# Mutating a minibinder against a bacterial YCII-related domain-containing protein

The binder covers a mostly helical surface of this YCII-related domain-containing protein, where nonpolar side chains lie beside acidic ones. It has 66 residues and meets the target mainly through its first strand and its helix.

Target sequence: MKYFAATYTYGEQSLVDATRPAHREFIASQLSLGRIVGSGPYTDGTRALIILQLPDTATEADAAEVLDDDPYTVAGALAARDVHEWNPVTNIFS

Starting binder, the first baseline: SGRRLPLEAEEDGARFRLVAFLEDGELRLDFTAENATPEEAEEHRRALEAIVAANRESVERYARGN

All structures and binding outcomes here are computed predictions, not experimental measurements.

## Round 1: P6G and N55Q

Under P6G and N55Q, predicted binding is greatly improved. On the binder's strand, Pro6 rests against target Ala22, which Gly6 only grazes. On its helix, Gln55 loses Asn55's hydrogen bond to the target's Ala75 backbone but touches both Ala75 and Gly76. These contacts do not explain the gain. Both mutations enter the baseline.

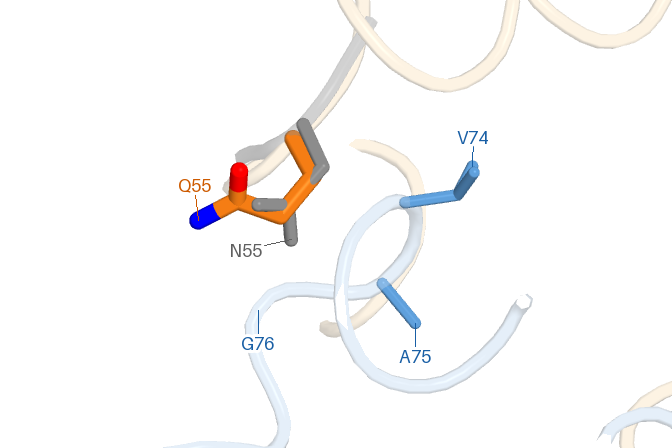
N55Q, with the old side chain gray, the new one orange, and target Val74, Ala75 and Gly76 blue. Throughout, dashed lines are the polar contacts of just the one model drawn; some don't hold up in repeat predictions, and the text doesn't count them.

## Round 2: L7K and E8H

Applied together, L7K and E8H are predicted to be highly detrimental. In the baseline, binder Leu7 touches target Thr19, while binder Glu8 meets target Pro21 and shares a backbone hydrogen bond with target Ala18. The variant cannot be placed reliably, and either mutation could be responsible.

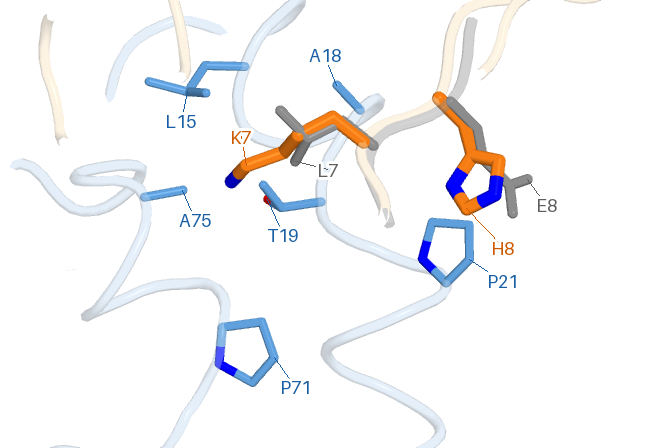
L7K and E8H overlaid on the baseline pose, near target Ala18, Thr19 and Pro21.

## Round 3: S58R

The predicted affinity with S58R trails the baseline's by a wide margin. Binder Ser58 hydrogen-bonds from the helix to the backbone of target Val74, whereas the variant has no dependable binding mode. A long arginine probably cannot reproduce that close approach.

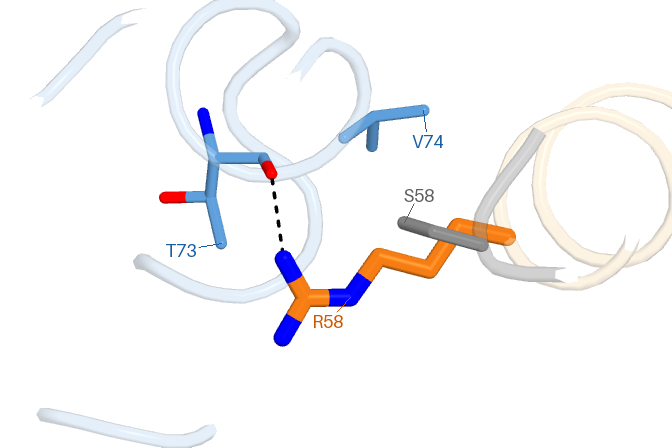
S58R beside target Thr73 and Val74.

## Round 4: Q55N

For Q55N, the prediction is essentially no effect, and the baseline keeps Gln55. Binder Asn55 regains its hydrogen bond to target Ala75 and gives up contact with target Gly76. Since this variant differs from the start only by P6G, that mutation appears to account for round 1.

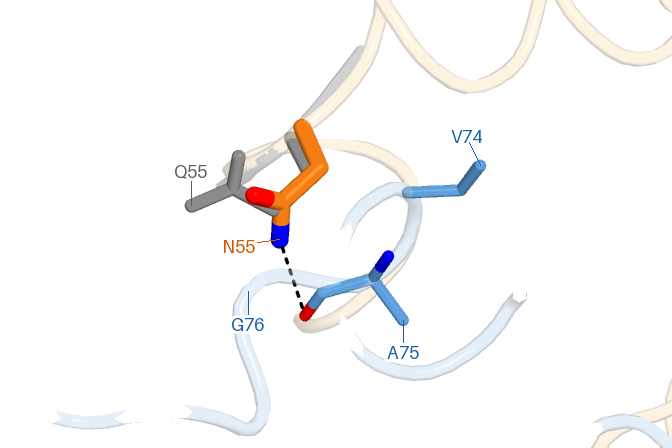
Q55N beside target Val74, Ala75 and Gly76.

## Round 5: L48F, I51M and S58P

With L48F, I51M and S58P, modelled binding suffers badly. Binder position 48 still skims target Ala18, and position 51 still meets target Leu15. Binder Pro58 and Val59 touch target Val74, but the serine's hydrogen bond is gone. Proline may also strain the helix, though its effect is not isolated.

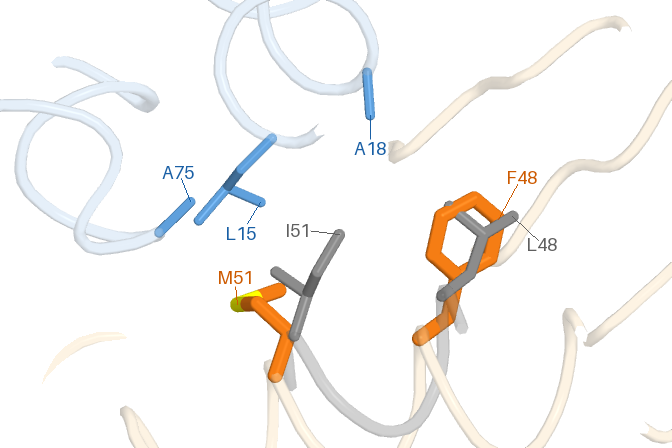
L48F and I51M near target Leu15, Ala18 and Ala75.

## Round 6: L7W and Y62E

L7W with Y62E is expected to leave the binder far less able to bind. The mutations replace binder Leu7, which lies against target Thr19, and binder Tyr62, which reaches target Val74 from the helix. No trustworthy complex emerges to separate their effects.

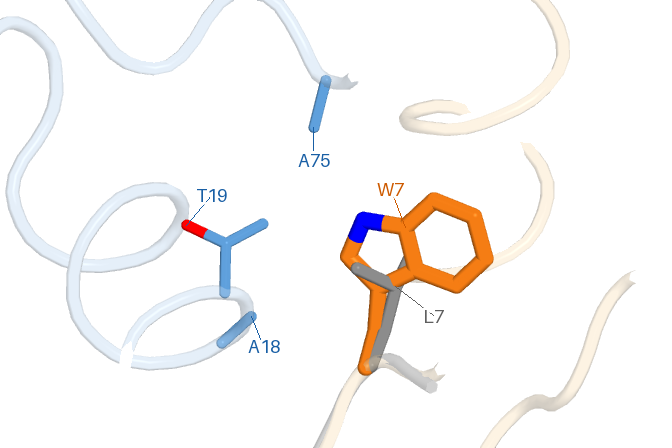
L7W overlaid on the baseline pose, near target Ala18, Thr19 and Ala75.

## Round 7: L48Y and Q55N

Under L48Y and Q55N, predicted binding is improved, and both join the baseline. Binder Asn55 restores the hydrogen bond to target Ala75, but was neutral alone, which points to Tyr48. Like leucine, that tyrosine only brushes target Ala18, so it may act indirectly: binder Leu7, Val59 and Tyr62 gain contacts with target Ala18, Val74 and Pro71, respectively.

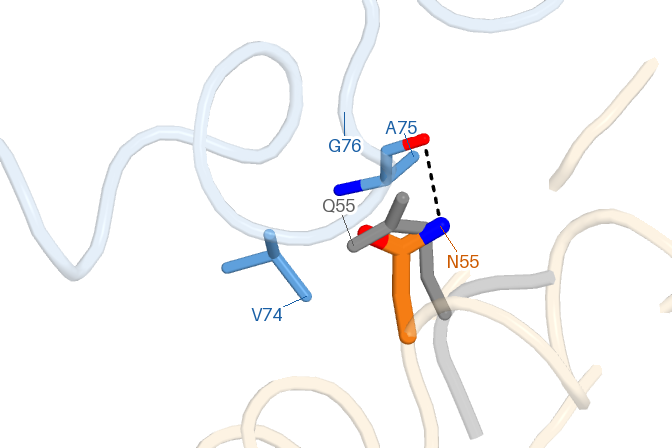
Q55N with target Val74, Ala75 and Gly76.

## Round 8: Y48M

Applied to this baseline, Y48M is predicted to be detrimental. Binder Met48 lacks the tyrosine's light touch on target Ala18, and binder Leu7 loses its contacts with target Ala18 and Thr19. This suggests that Tyr48 helps seat the strand, and it stays.

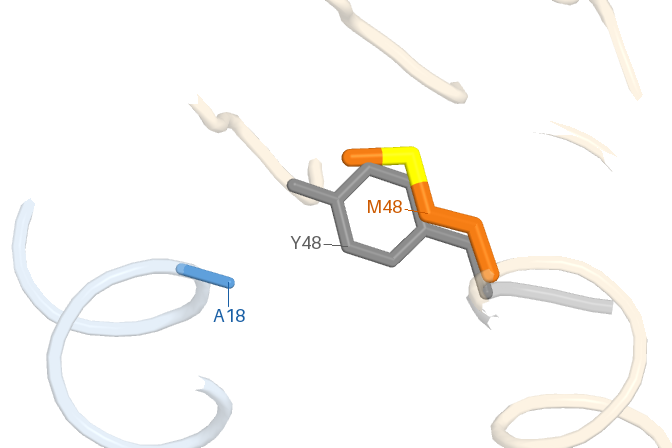
Y48M near target Ala18.

## Round 9: L5W and R61Y

The computed affinity with L5W and R61Y falls far below the baseline's. Binder Leu5 sits against target Pro71, and binder Arg61 forms a salt bridge with target Asp69. The variant's placement is uncertain; added bulk on the strand or lost charge on the helix could be the cause.

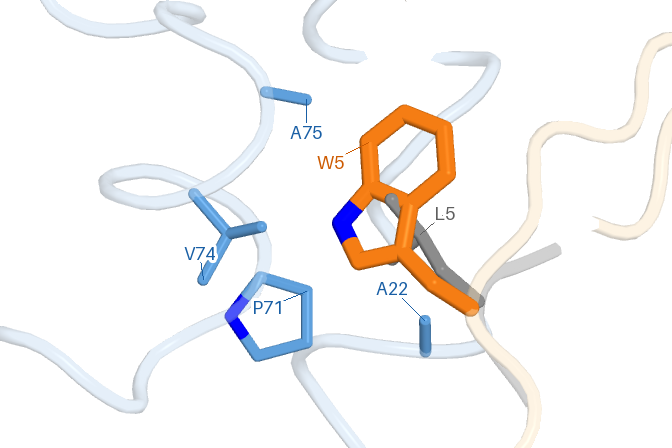
L5W overlaid on the baseline pose, near target Ala22, Pro71 and Val74.

## Round 10: Y48Q and Y62E

For Y48Q and Y62E, the prediction is strongly unfavorable, with no credible docked arrangement. The binder loses one ring near target Ala18 and another covering target Pro71 and Val74. Binder Glu62 might also be repelled by the target's nearby aspartates.

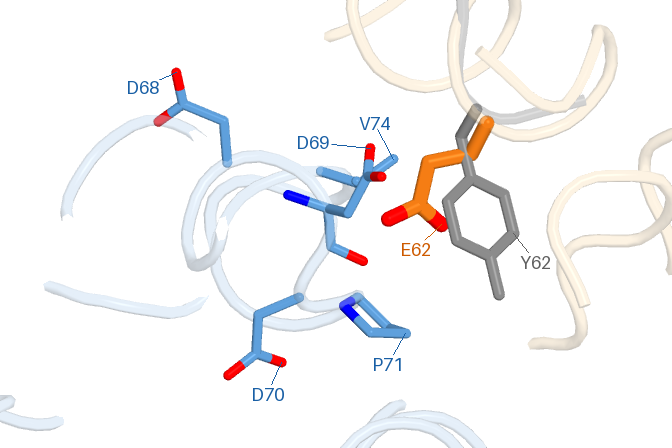
Y62E overlaid on the baseline pose, near target Asp68, Asp69, Asp70, Pro71 and Val74.

## Round 11: N55R and Y62A

With N55R and Y62A, modelled binding suffers severely. The binder gives up the asparagine bonded to target Ala75, and alanine is probably too small to span target Pro71 and Val74 as tyrosine does. The complex is too uncertain to show new contacts.

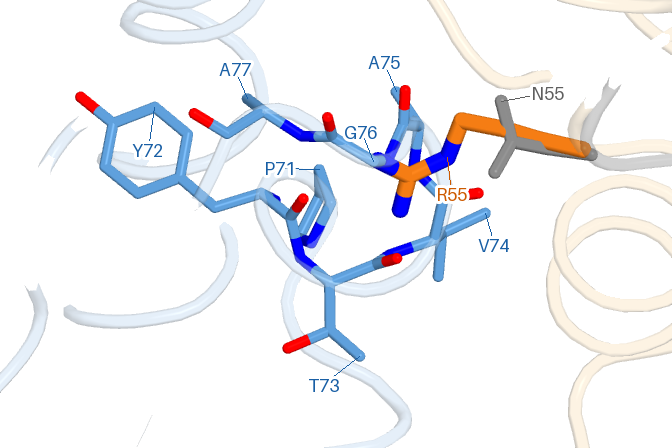
N55R overlaid on the baseline pose, near target Val74, Ala75 and Gly76.

## Round 12: Y62K

Y62K is expected to leave the binder much less able to bind, and no settled pose emerges. Here the loss of binder Tyr62 stands alone. With glutamate, alanine and lysine all appearing in poor variants, the likely need is for the ring against target Pro71 and Val74.

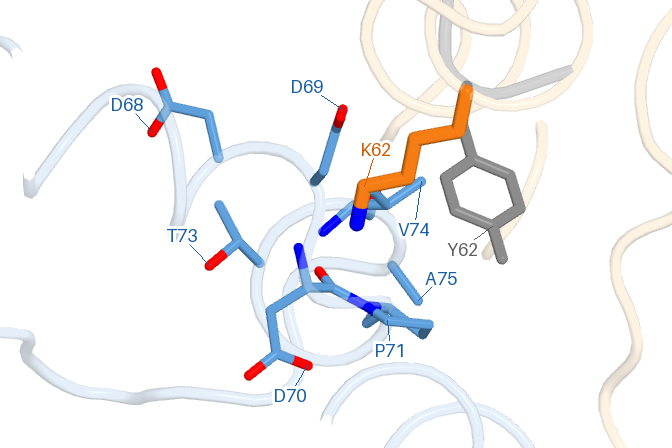
Y62K overlaid on the baseline pose, near target Asp69, Pro71 and Val74.

## Round 13: I51E and S58R

Under I51E and S58R, predicted binding is greatly impaired. Binder Glu51 keeps isoleucine's contact with target Leu15, which binder Leu7 now also reaches. Binder Arg58 still touches target Val74, but the hydrogen bond moves from that residue's backbone to Thr73's. Charge against leucine may be costly, although S58R already fares badly alone.

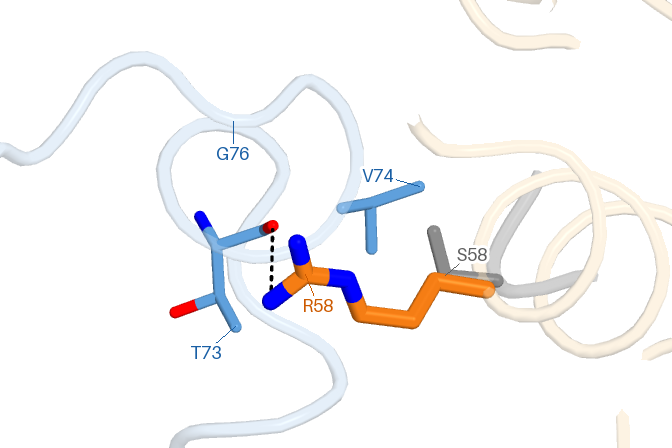
S58R near target Thr73, Val74 and Gly76.

## Round 14: L7F

Applied to this binder, L7F is predicted to be beneficial and is carried forward. Binder Leu7 touches target Ala18 and Thr19, whereas the phenylalanine reaches target Leu15, Thr19 and Ala75. Its ring bridges two helical stretches of the target, which plausibly outweighs a weakened contact between binder Val59 and target Val74.

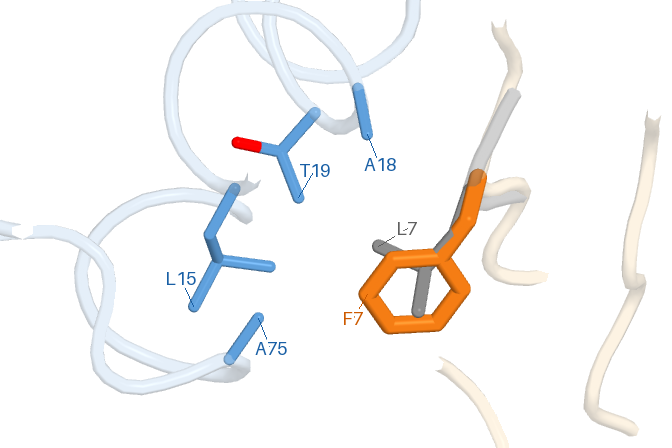
L7F among target Leu15, Ala18, Thr19 and Ala75.

## Round 15: R45K and V59I

The predicted affinity with R45K and V59I roughly equals the baseline's, so neither is kept. Binder position 45 makes no lasting target contact either way. Binder Ile59 meets target Val74 more fully than valine, perhaps offset by binder Tyr48 and Ile51 losing their hold on target Ala18 and Ala75, respectively.

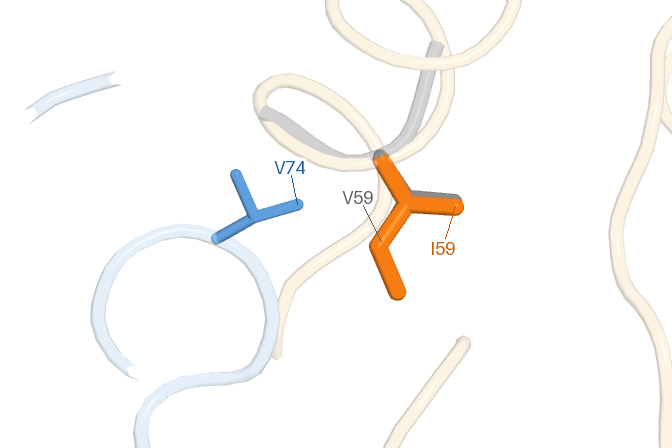
V59I beside target Val74.

## Round 16: G6P, E49Q and I51V

For G6P, E49Q and I51V, the prediction is favorable, and all three enter the baseline. Binder Pro6 again rests on target Ala22, which glycine only grazes. Binder Val51 keeps isoleucine's contacts with target Leu15 and Ala75, while binder position 49 stays off the interface. No single mutation can be credited, but glycine's earlier advantage may depend on context.

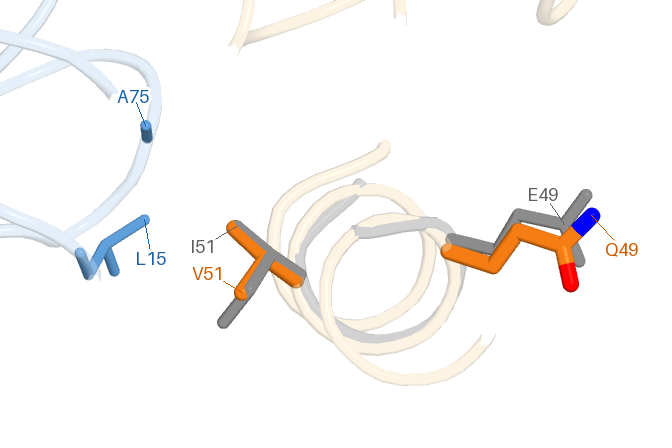
I51V and E49Q, shown with target Leu15 and Ala75.

## Round 17: Y48R and N66E

With Y48R and N66E, modelled binding suffers heavily and the binder shifts. Binder Tyr48 lies against target Ala18, whereas arginine merely skims target Gln53. Binder Phe7 and Val51 lose target Thr19 and Ala75, respectively. The binder's terminal position 66 has no stable target contact before or after, making Y48R the likelier cause.

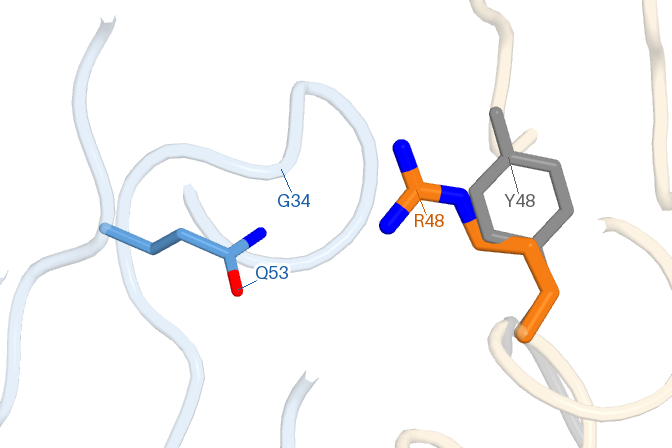
Y48R with target Gly34 and Gln53, the earlier binder overlaid on the new pose.

## Round 18: R3D, N55L and V59N

R3D, N55L and V59N are expected to leave the binder far less able to bind. Binder Arg3, in a loop, pairs with target Asp69, which aspartate would probably repel. Binder Leu55 cannot make asparagine's hydrogen bond to target Ala75, and binder Asn59 replaces a valine lightly touching target Val74. The variant has no reliable placement, and the three effects cannot be separated.

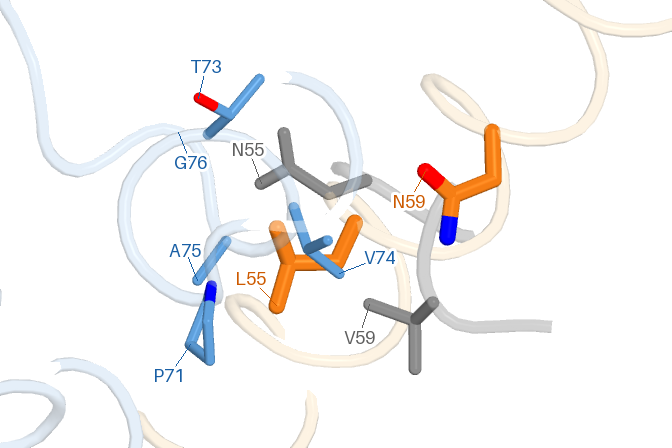
N55L and V59N overlaid on the baseline pose, near target Val74, Ala75 and Gly76.

## The final design

The best design comes from round 16. It carries L7F, L48Y, E49Q and I51V relative to the start and is predicted to bind far better, with a confidently modelled interface.

Final sequence: SGRRLPFEAEEDGARFRLVAFLEDGELRLDFTAENATPEEAEEHRRAYQAVVAANRESVERYARGN

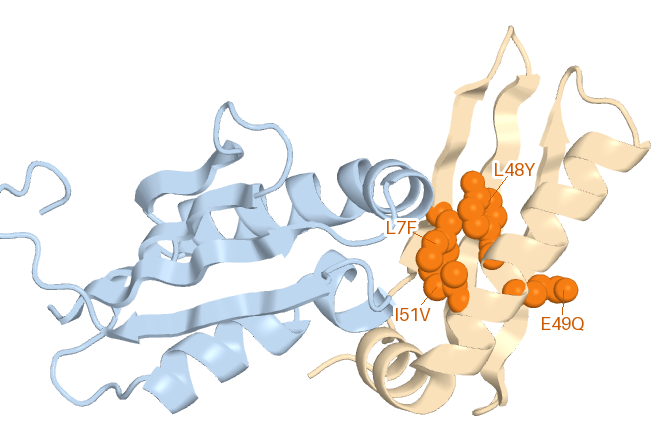
The final complex, with the target pale blue, the binder pale orange and side chains that differ from the start as orange spheres.

## What this target wants

On the binder's strand, the predictions favor nonpolar side chains: Phe7 spanning target Leu15, Thr19 and Ala75, alongside Leu5 on target Pro71. Binder Glu8 supplies a backbone hydrogen bond to target Ala18, and position 6 can be glycine or proline, depending on context. Nearby, binder Arg3 complements target Asp69.

On the binder's helix, they favor Tyr48 near target Ala18, Tyr62 over target Pro71 and Val74, and a branched nonpolar residue at 51 against target Leu15. Binder position 55 takes either amide beside target Ala75, while the small Ser58 bonds to the backbone of target Val74.

The clearest things to avoid in the binder are arginine at 58, lysine at 62 and methionine at 48, each predicted to weaken binding on its own. Charge at 7, 48 or 51 and tryptophan at 5 or 7 also look unfavorable, though they appear only alongside other mutations.